Mutating a nanobody against a plant peptidylprolyl isomerase

The surface this nanobody covers is mostly β-strand, bordered by loops and a short helix, with hydrophobic side chains lying among charged ones. It belongs to a peptidylprolyl isomerase from the Pentapetalae group of flowering plants, and the sequence may represent just one domain of the protein. All structures here are modeled, so every effect on binding is a prediction rather than a measurement.

Target sequence: MKVPMVTTESGLQYKDIKVGRGPSPPVGFQVAANYVAMVPSGQIFDSSLEKGRPYIFRVGADQVVKGLDEGILSMKVGGLRRLYVPGSLAFPKGLTSAPGRPRVAPNSPVVFDVSLEFIPGLESDDE

Starting nanobody: QVQLVESGGGSVQAGGSLRLSCAASGYTDKLVWMAWFRQAPGKGDERVAVIYTFDGETNYADSVKGRFTISQDNAKNTVYLQMNSLKPEDTALYYCASLEISDRGRLYMNWGQGTQVTVSS

A model of the two together, with the target as the first chain:
Amino acid sequence: MKVPMVTTESGLQYKDIKVGRGPSPPVGFQVAANYVAMVPSGQIFDSSLEKGRPYIFRVGADQVVKGLDEGILSMKVGGLRRLYVPGSLAFPKGLTSAPGRPRVAPNSPVVFDVSLEFIPGLESDDE
Amino acid sequence: QVQLVESGGGSVQAGGSLRLSCAASGYTDKLVWMAWFRQAPGKGDERVAVIYTFDGETNYADSVKGRFTISQDNAKNTVYLQMNSLKPEDTALYYCASLEISDRGRLYMNWGQGTQVTVSS
């Protein structure tokens, strides 16, 4: 099966690996999301999976990189999206590596595999 | 939860071939991708090959393109790495990883313990 690539006006690209059945997050709502973040070589520089719980952040509040803020708005709960984030929407000034993790160079594109696990206060009827 | 078990490592002379296997066992959700990583002593991890099982695409590190081939046997839940024209620089611990998604959308990752590949000149 081929998953189509979508390109948005900002230059963000993504593939919907799994389309969720739940709601999409309104701007300003918190979401609980899991992710694996990779540099272009495929080396992982950050992941919520190592922390044992989803990362909770408020959409549209600059708590995550711009590409993720944009990319999650059209996801549905239960979905998985691969985001191909251009450097301007990721870490324009780069990211200093944690011990054992690769550095993210300034303006480097990055890839996120992100799942939208839950939106507090916006449950699906058929959960 | 899936358990990943690698096999097929060993010692070989430069120019030789090896075939690694990564068998997934136990309960398996939907695979997003499976990949082979390697770690040489004193070096960071390198992803050498990935198969995006959801769309069938593959990708390779530049250092192994044309020499290594990743493939999958869905009937056996096994991923292979065929390694040809091996070089001493390929000496490393090779391990597989998987990213999986449940029916309800829970994302998780599994790692194997690894199999040693040693290439002598």

Residues are numbered sequentially along each chain, without an antibody numbering scheme. At the outset, the binder's CDR1 meets target I17, L80 and D113, while CDR2 covers the N-terminus, K15 and R82. CDR3 stretches from target K18 across L80 to L49, and the framework touches the loop holding target G42 and I44. Each candidate is made from, and compared with, the best design so far, called the template. Mutations are always in the binder.

1. V32→T + D103→E is expected to reduce affinity sharply. In the template, V32 of CDR1 rests against target I17 and L80, and D103 of CDR3 makes a backbone hydrogen bond to target K18. The candidate has no reliable docked position. Threonine may place a hydroxyl in a greasy spot, and glutamate may alter the loop's shape, but their effects cannot be separated. Neither is kept.

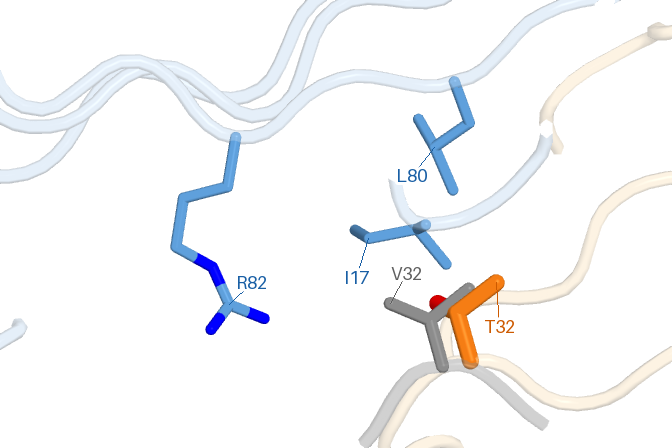
V32→T near target I17, L80 and R82, with the old side chain in gray, the new one in orange and target residues in blue. Each close-up shows one of several predicted models, with close polar atoms joined by dashes; a bond that most other predictions lack is treated as absent in the text.

2. With Y52→W + I101→V + D103→N + Y108→H, the nanobody is far less likely to bind, by the model. Y52 of CDR2 normally lies against target R82. In CDR3, I101 contacts target K18 and L80, D103 holds the backbone bond to K18, and Y108 grazes L49. The model cannot place the candidate with confidence. A bulkier ring at 52 or a shorter side chain at 101 could spoil the fit, and the template stands.

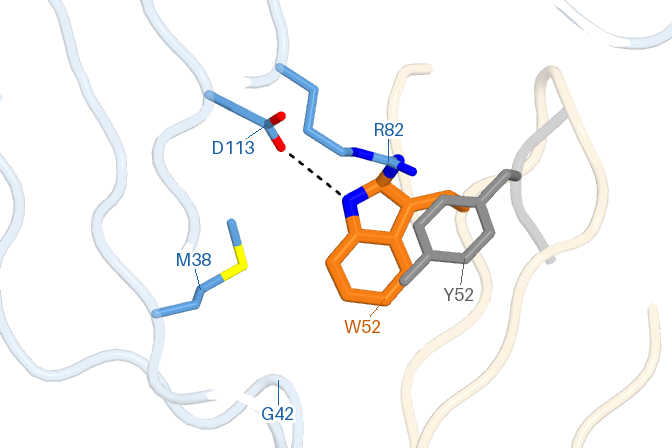
Y52→W with target M38, G42, R82 and D113.

3. Y52→R + L99→F + I101→V + L107→V comes out far behind in the prediction. The template's L107, in CDR3, sits among target N34, L49, L80 and S115, and its backbone hydrogen-bonds to E117. L99, in the same loop, leans on target D113. No dependable complex emerges. Plausibly, the valines underfill their sites, phenylalanine crowds its own, and arginine at 52 repels target R82. All are dropped.

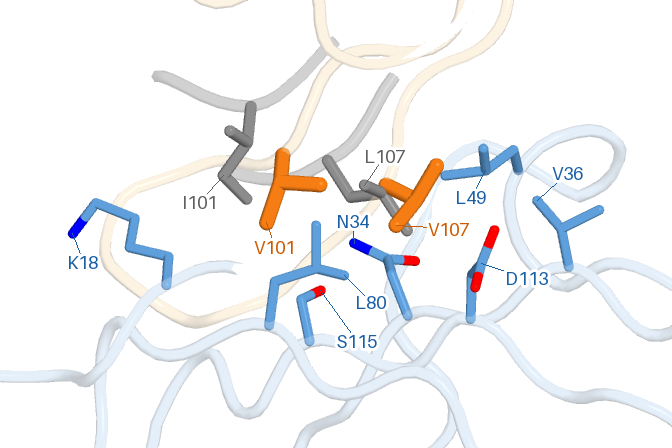
L107→V and I101→V, overlaid on the template's pose, with target K18, N34, L49, L80 and S115.

4. D29→L, in CDR1, is expected to reduce affinity. Neither aspartate nor leucine makes a lasting contact with the target here, yet the backbone hydrogen bond from binder L107 to target E117 disappears. That suggests an indirect shift in the pose, although the contacts do not show how it arises. D29 stays.

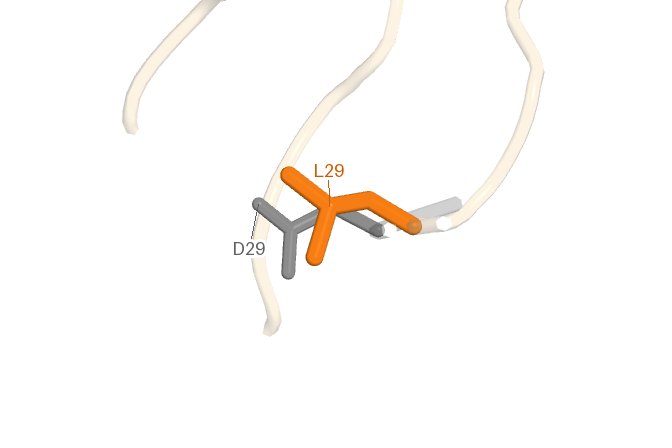
D29→L, with no target residue close enough to be drawn.

5. F54→Y + M109→L comes out ahead in the prediction. In CDR2, F54 lies against target M1, V3 and I17, and tyrosine keeps V3 and I17 while giving up M1. In CDR3, methionine at 109 contacts target V36 and I44, whereas leucine turns to L49. Both positions retain hydrophobic packing, and the less flexible leucine may cost less to hold in place. Either mutation could account for the gain. The pair becomes part of the template.

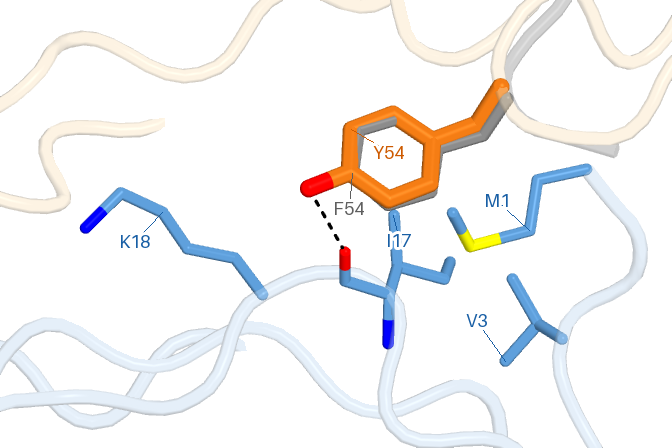
F54→Y beside target M1, V3, I17 and K18.

6. The CDR3 mutation E100→S makes the nanobody more likely to bind, by the model. Position 100 has no persistent target contact before or after, so the contacts offer no explanation. A small, neutral side chain might suit the loop's conformation, or ease long-range repulsion from target D113 and E117. S100 is carried forward.

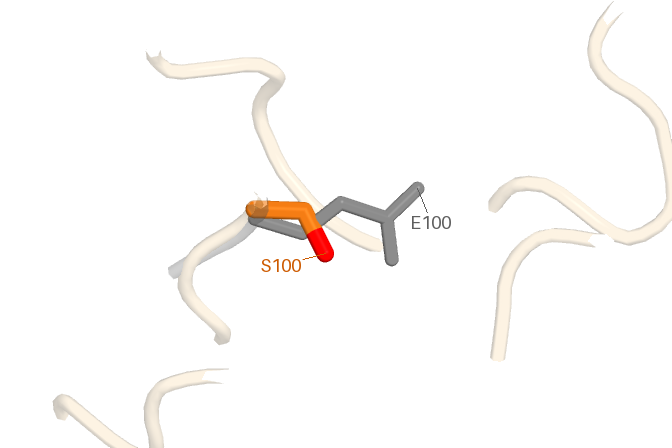
E100→S, with no target residue within drawing range.

7. T58→I leaves predicted affinity about the same. This CDR2 position stays clear of the target with either side chain, so the added hydrophobic surface has no evident partner there. The template keeps T58.

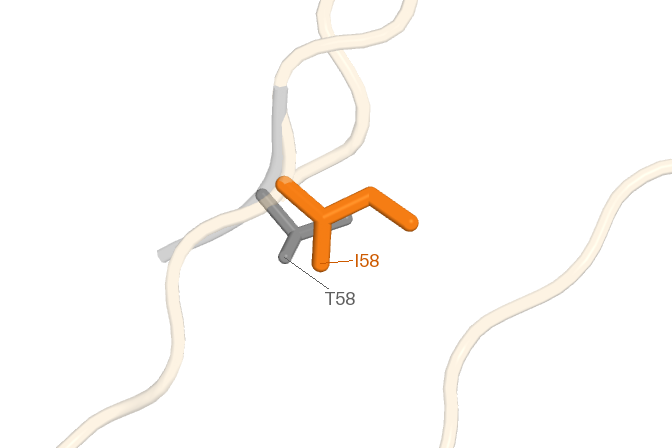
T58→I, shown without target residues because none is nearby.

8. For Y54→H + D55→N + G105→L + L107→G, the model expects a large drop in affinity. In the template, Y54 contacts target I17 and D55 forms a salt bridge with target K15. G105 skims target K18, G78, S115 and E117, next to the well-embedded L107. The candidate finds no convincing pose. Asparagine removes the charge that pairs with K15, glycine at 107 removes the packing side chain, and leucine at 105 may not have room. The template is unchanged.

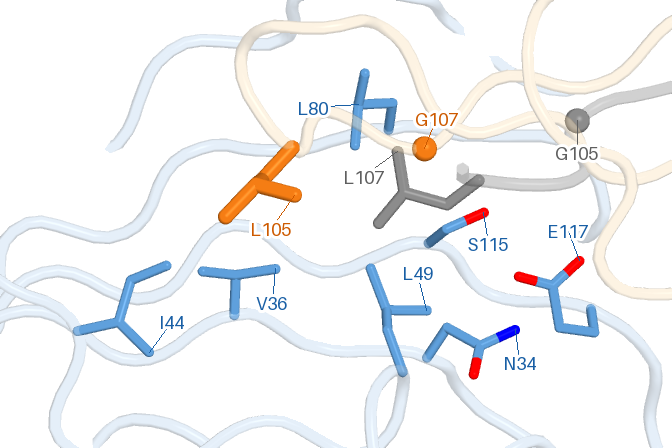
L107→G and G105→L with target N34, L49, L80, S115 and E117.

9. T28→G + T53→N comes out roughly level in the prediction. These positions, in CDR1 and CDR2 respectively, make no sustained target contact in either design, which fits the lack of change. The pair appears tolerated, but the template remains as it was.

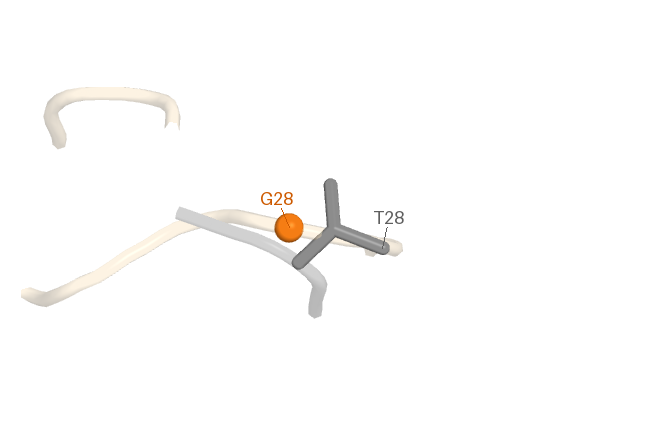
T28→G, with no target residue near enough to show.

10. A candidate carrying Y54→G + I101→R + R106→I + L107→T is much less likely to bind, by the model. The mutations remove the ring that meets target I17 and shrink the side chain that reaches L49 and L80. They also put a positive charge beside target K18 and take one from R106 in CDR3, which brushes target E117. The resulting placement is uncertain, so lost packing and mismatched charge are only possible causes. Nothing is retained.

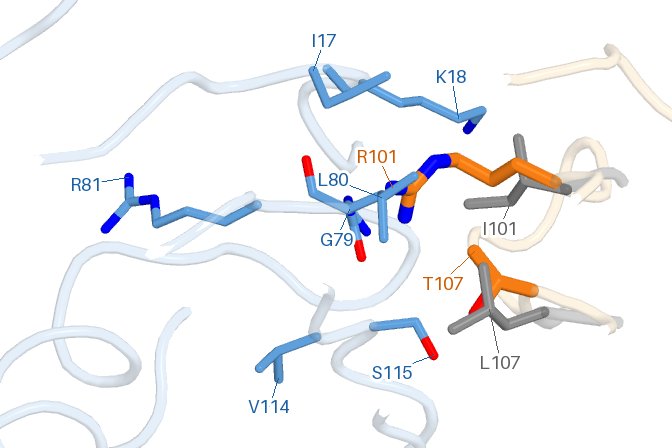
L107→T and I101→R, superimposed on the template's pose, with target I17, K18, L80 and S115.

11. Y52→W + L99→V + I101→V + L107→G falls well behind in the prediction. Side chains shrink where CDR3 meets target D113, K18, L80 and L49, while the ring facing R82 grows. Again the model settles on no trustworthy complex. Every candidate containing I101→V has fared badly, but always with other mutations, so valine's own cost is unknown. The template stays.

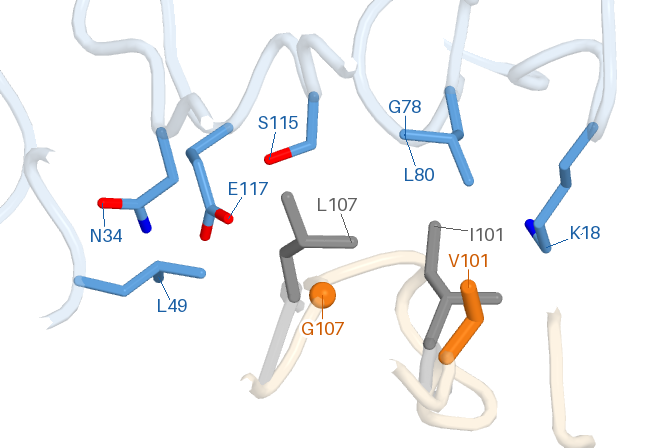
L107→G and I101→V, placed on the template's pose, with target K18, N34, L49, L80 and E117.

12. On its own, L107→F is expected to reduce affinity greatly. Phenylalanine keeps target N34, L80 and S115 and adds Y35, V36, D113 and V114, but loses L49 and the backbone bond to E117. Elsewhere, binder D55 gains contact with target V3, and G105 gains a backbone hydrogen bond to S115. However, I101 and D103 both let go of target K18, and L109 leaves target E50. The ring seems to fit only by displacing CDR3, so a broader local footprint can come at the expense of the rest of the loop. L107 remains.

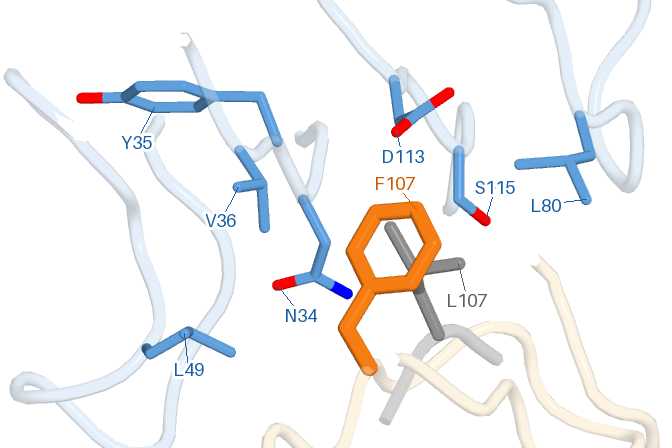
L107→F among target N34, Y35, V36, L49, L80, D113 and S115.

13. The model rates Y52→E + D55→S + R104→K + L109→E as far less likely to bind. Glutamate at 52 could in principle pair with target R82, and R104 in CDR3 only lightly meets target G78. Serine, however, cannot keep the salt bridge from D55 to target K15. Glutamate at 109 also puts an acid where leucine contacts target L49 and the acidic E50. With no credible pose, these remain suspected liabilities, and the candidate is set aside.

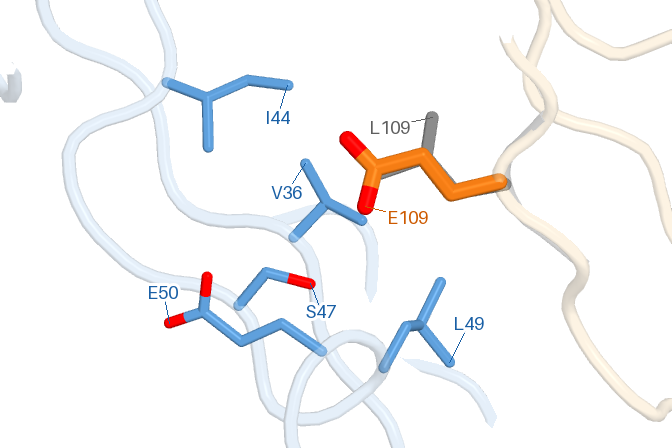
L109→E near target V36, I44, S47, L49 and E50.

14. T28→G + Y52→D + T53→N + T58→I is expected to enhance affinity. Where tyrosine rests against target R82, aspartate forms a salt bridge with it, while binder L109 loses its contact with target E50. Positions 28, 53 and 58 still stay off the target, and the same mutations made little difference in candidates 7 and 9. That points to the new charge pair as the likely source of the gain, although Y52→D is not tested alone. The glutamate in candidate 13 came with other disruptive changes and says little about acids here. All four mutations enter the template.

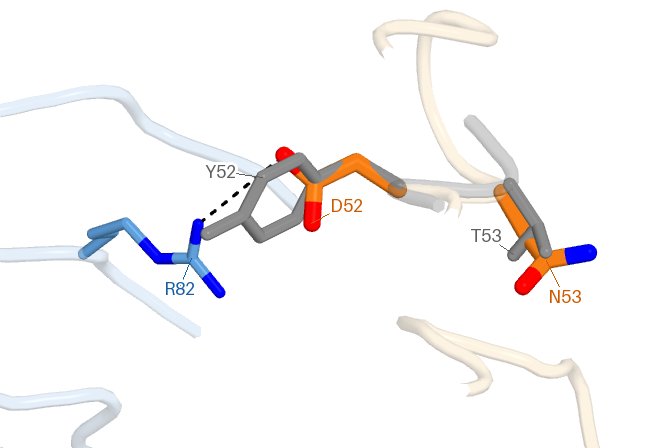
Y52→D and T53→N with target R82.

15. I101→S + S102→L + L107→F + L109→S lands far behind in the prediction. Serines replace the hydrophobic side chains that meet target K18 and L80 (from 101) and I44 and L49 (from 109). Leucine adds bulk at 102, which only skirts target K18, and the phenylalanine at 107 was already costly by itself. The candidate cannot be docked confidently, consistent with a loss of fit along CDR3. The template holds.

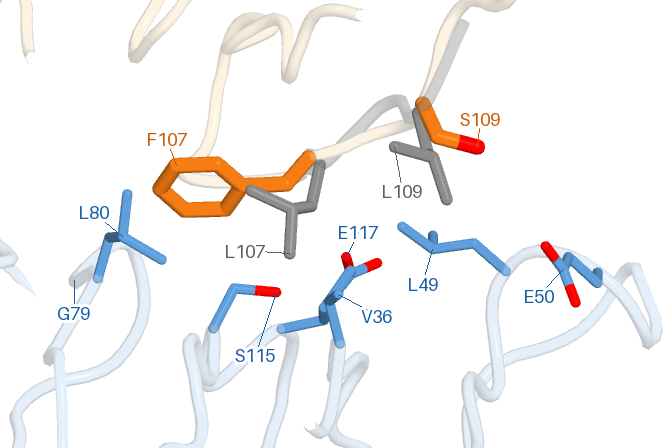
L107→F and L109→S, overlaid on the template's pose, with target V36, L49, E50, L80 and S115.

16. G28→T + D52→Y + Y54→F + L109→M, which restores starting residues, is expected to reduce affinity substantially. Y52 touches and hydrogen-bonds to target R82, but the salt bridge is gone. F54 keeps target V3 and I17 and lies against R82, without the hydrogen bond that the template's Y54 makes to it. M109 keeps target I44 and trades L49 for V36, while position 28 remains out of contact. Weaker polar pairing with R82 is a reasonable explanation, though the reversions are not separated. None is adopted.

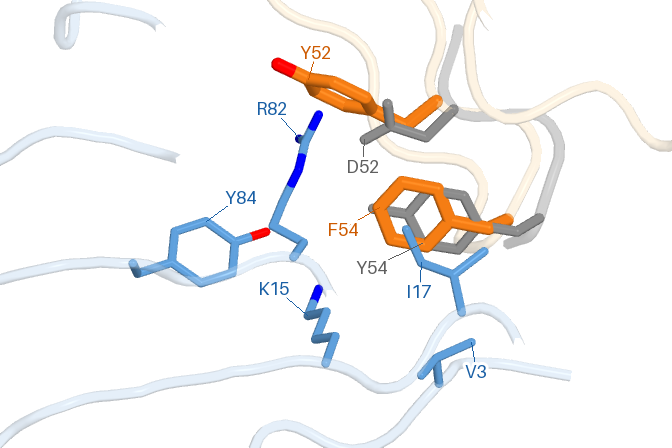
Y54→F and D52→Y with target V3, K15, I17, R82 and Y84.

The best design overall is candidate 14, which carries T28→G + Y52→D + T53→N + F54→Y + T58→I + E100→S + M109→L. It comes out far ahead of the starting nanobody in the prediction, and its interface is modeled with confidence.

Final nanobody: QVQLVESGGGSVQAGGSLRLSCAASGYGDKLVWMAWFRQAPGKGDERVAVIDNYDGEINYADSVKGRFTISQDNAKNTVYLQMNSLKPEDTALYYCASLSISDRGRLYLNWGQGTQVTVSS

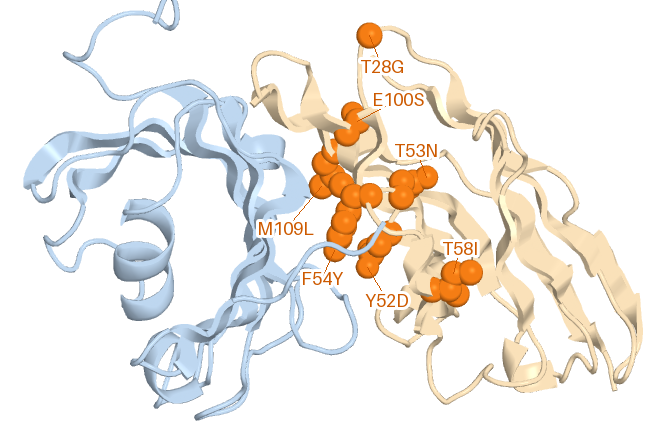
The final complex, with the target in pale blue, the binder in pale orange and side chains that differ from the start as orange spheres.

Against this target, the predictions favor acidic CDR2 side chains facing the basic residues: binder D52 with target R82, and D55 and E57 with K15. Tyrosine at 54 suits the same region, covering target V3 and I17 while hydrogen-bonding to R82. The hydrophobic patches favor medium-sized aliphatic side chains, with binder V32 on target I17 and L80, I101 on K18 and L80, L107 among N34, L49, L80 and S115, and L109 on I44 and L49. Binder W33 and L99 meet target D113, D103 supplies a backbone bond to K18, and framework D45, R47 and W111 hold the loop from G42 to I44.

The clearest change to avoid is an aromatic ring at 107. The models also disfavor combinations that shrink the CDR3 hydrophobic residues, make them polar, or remove the charge at 55, though individual blame is uncertain. Away from the contacts, positions 28, 53 and 58 tolerate the changes tried, while the predictions prefer aspartate to leucine at 29 and serine to glutamate at 100.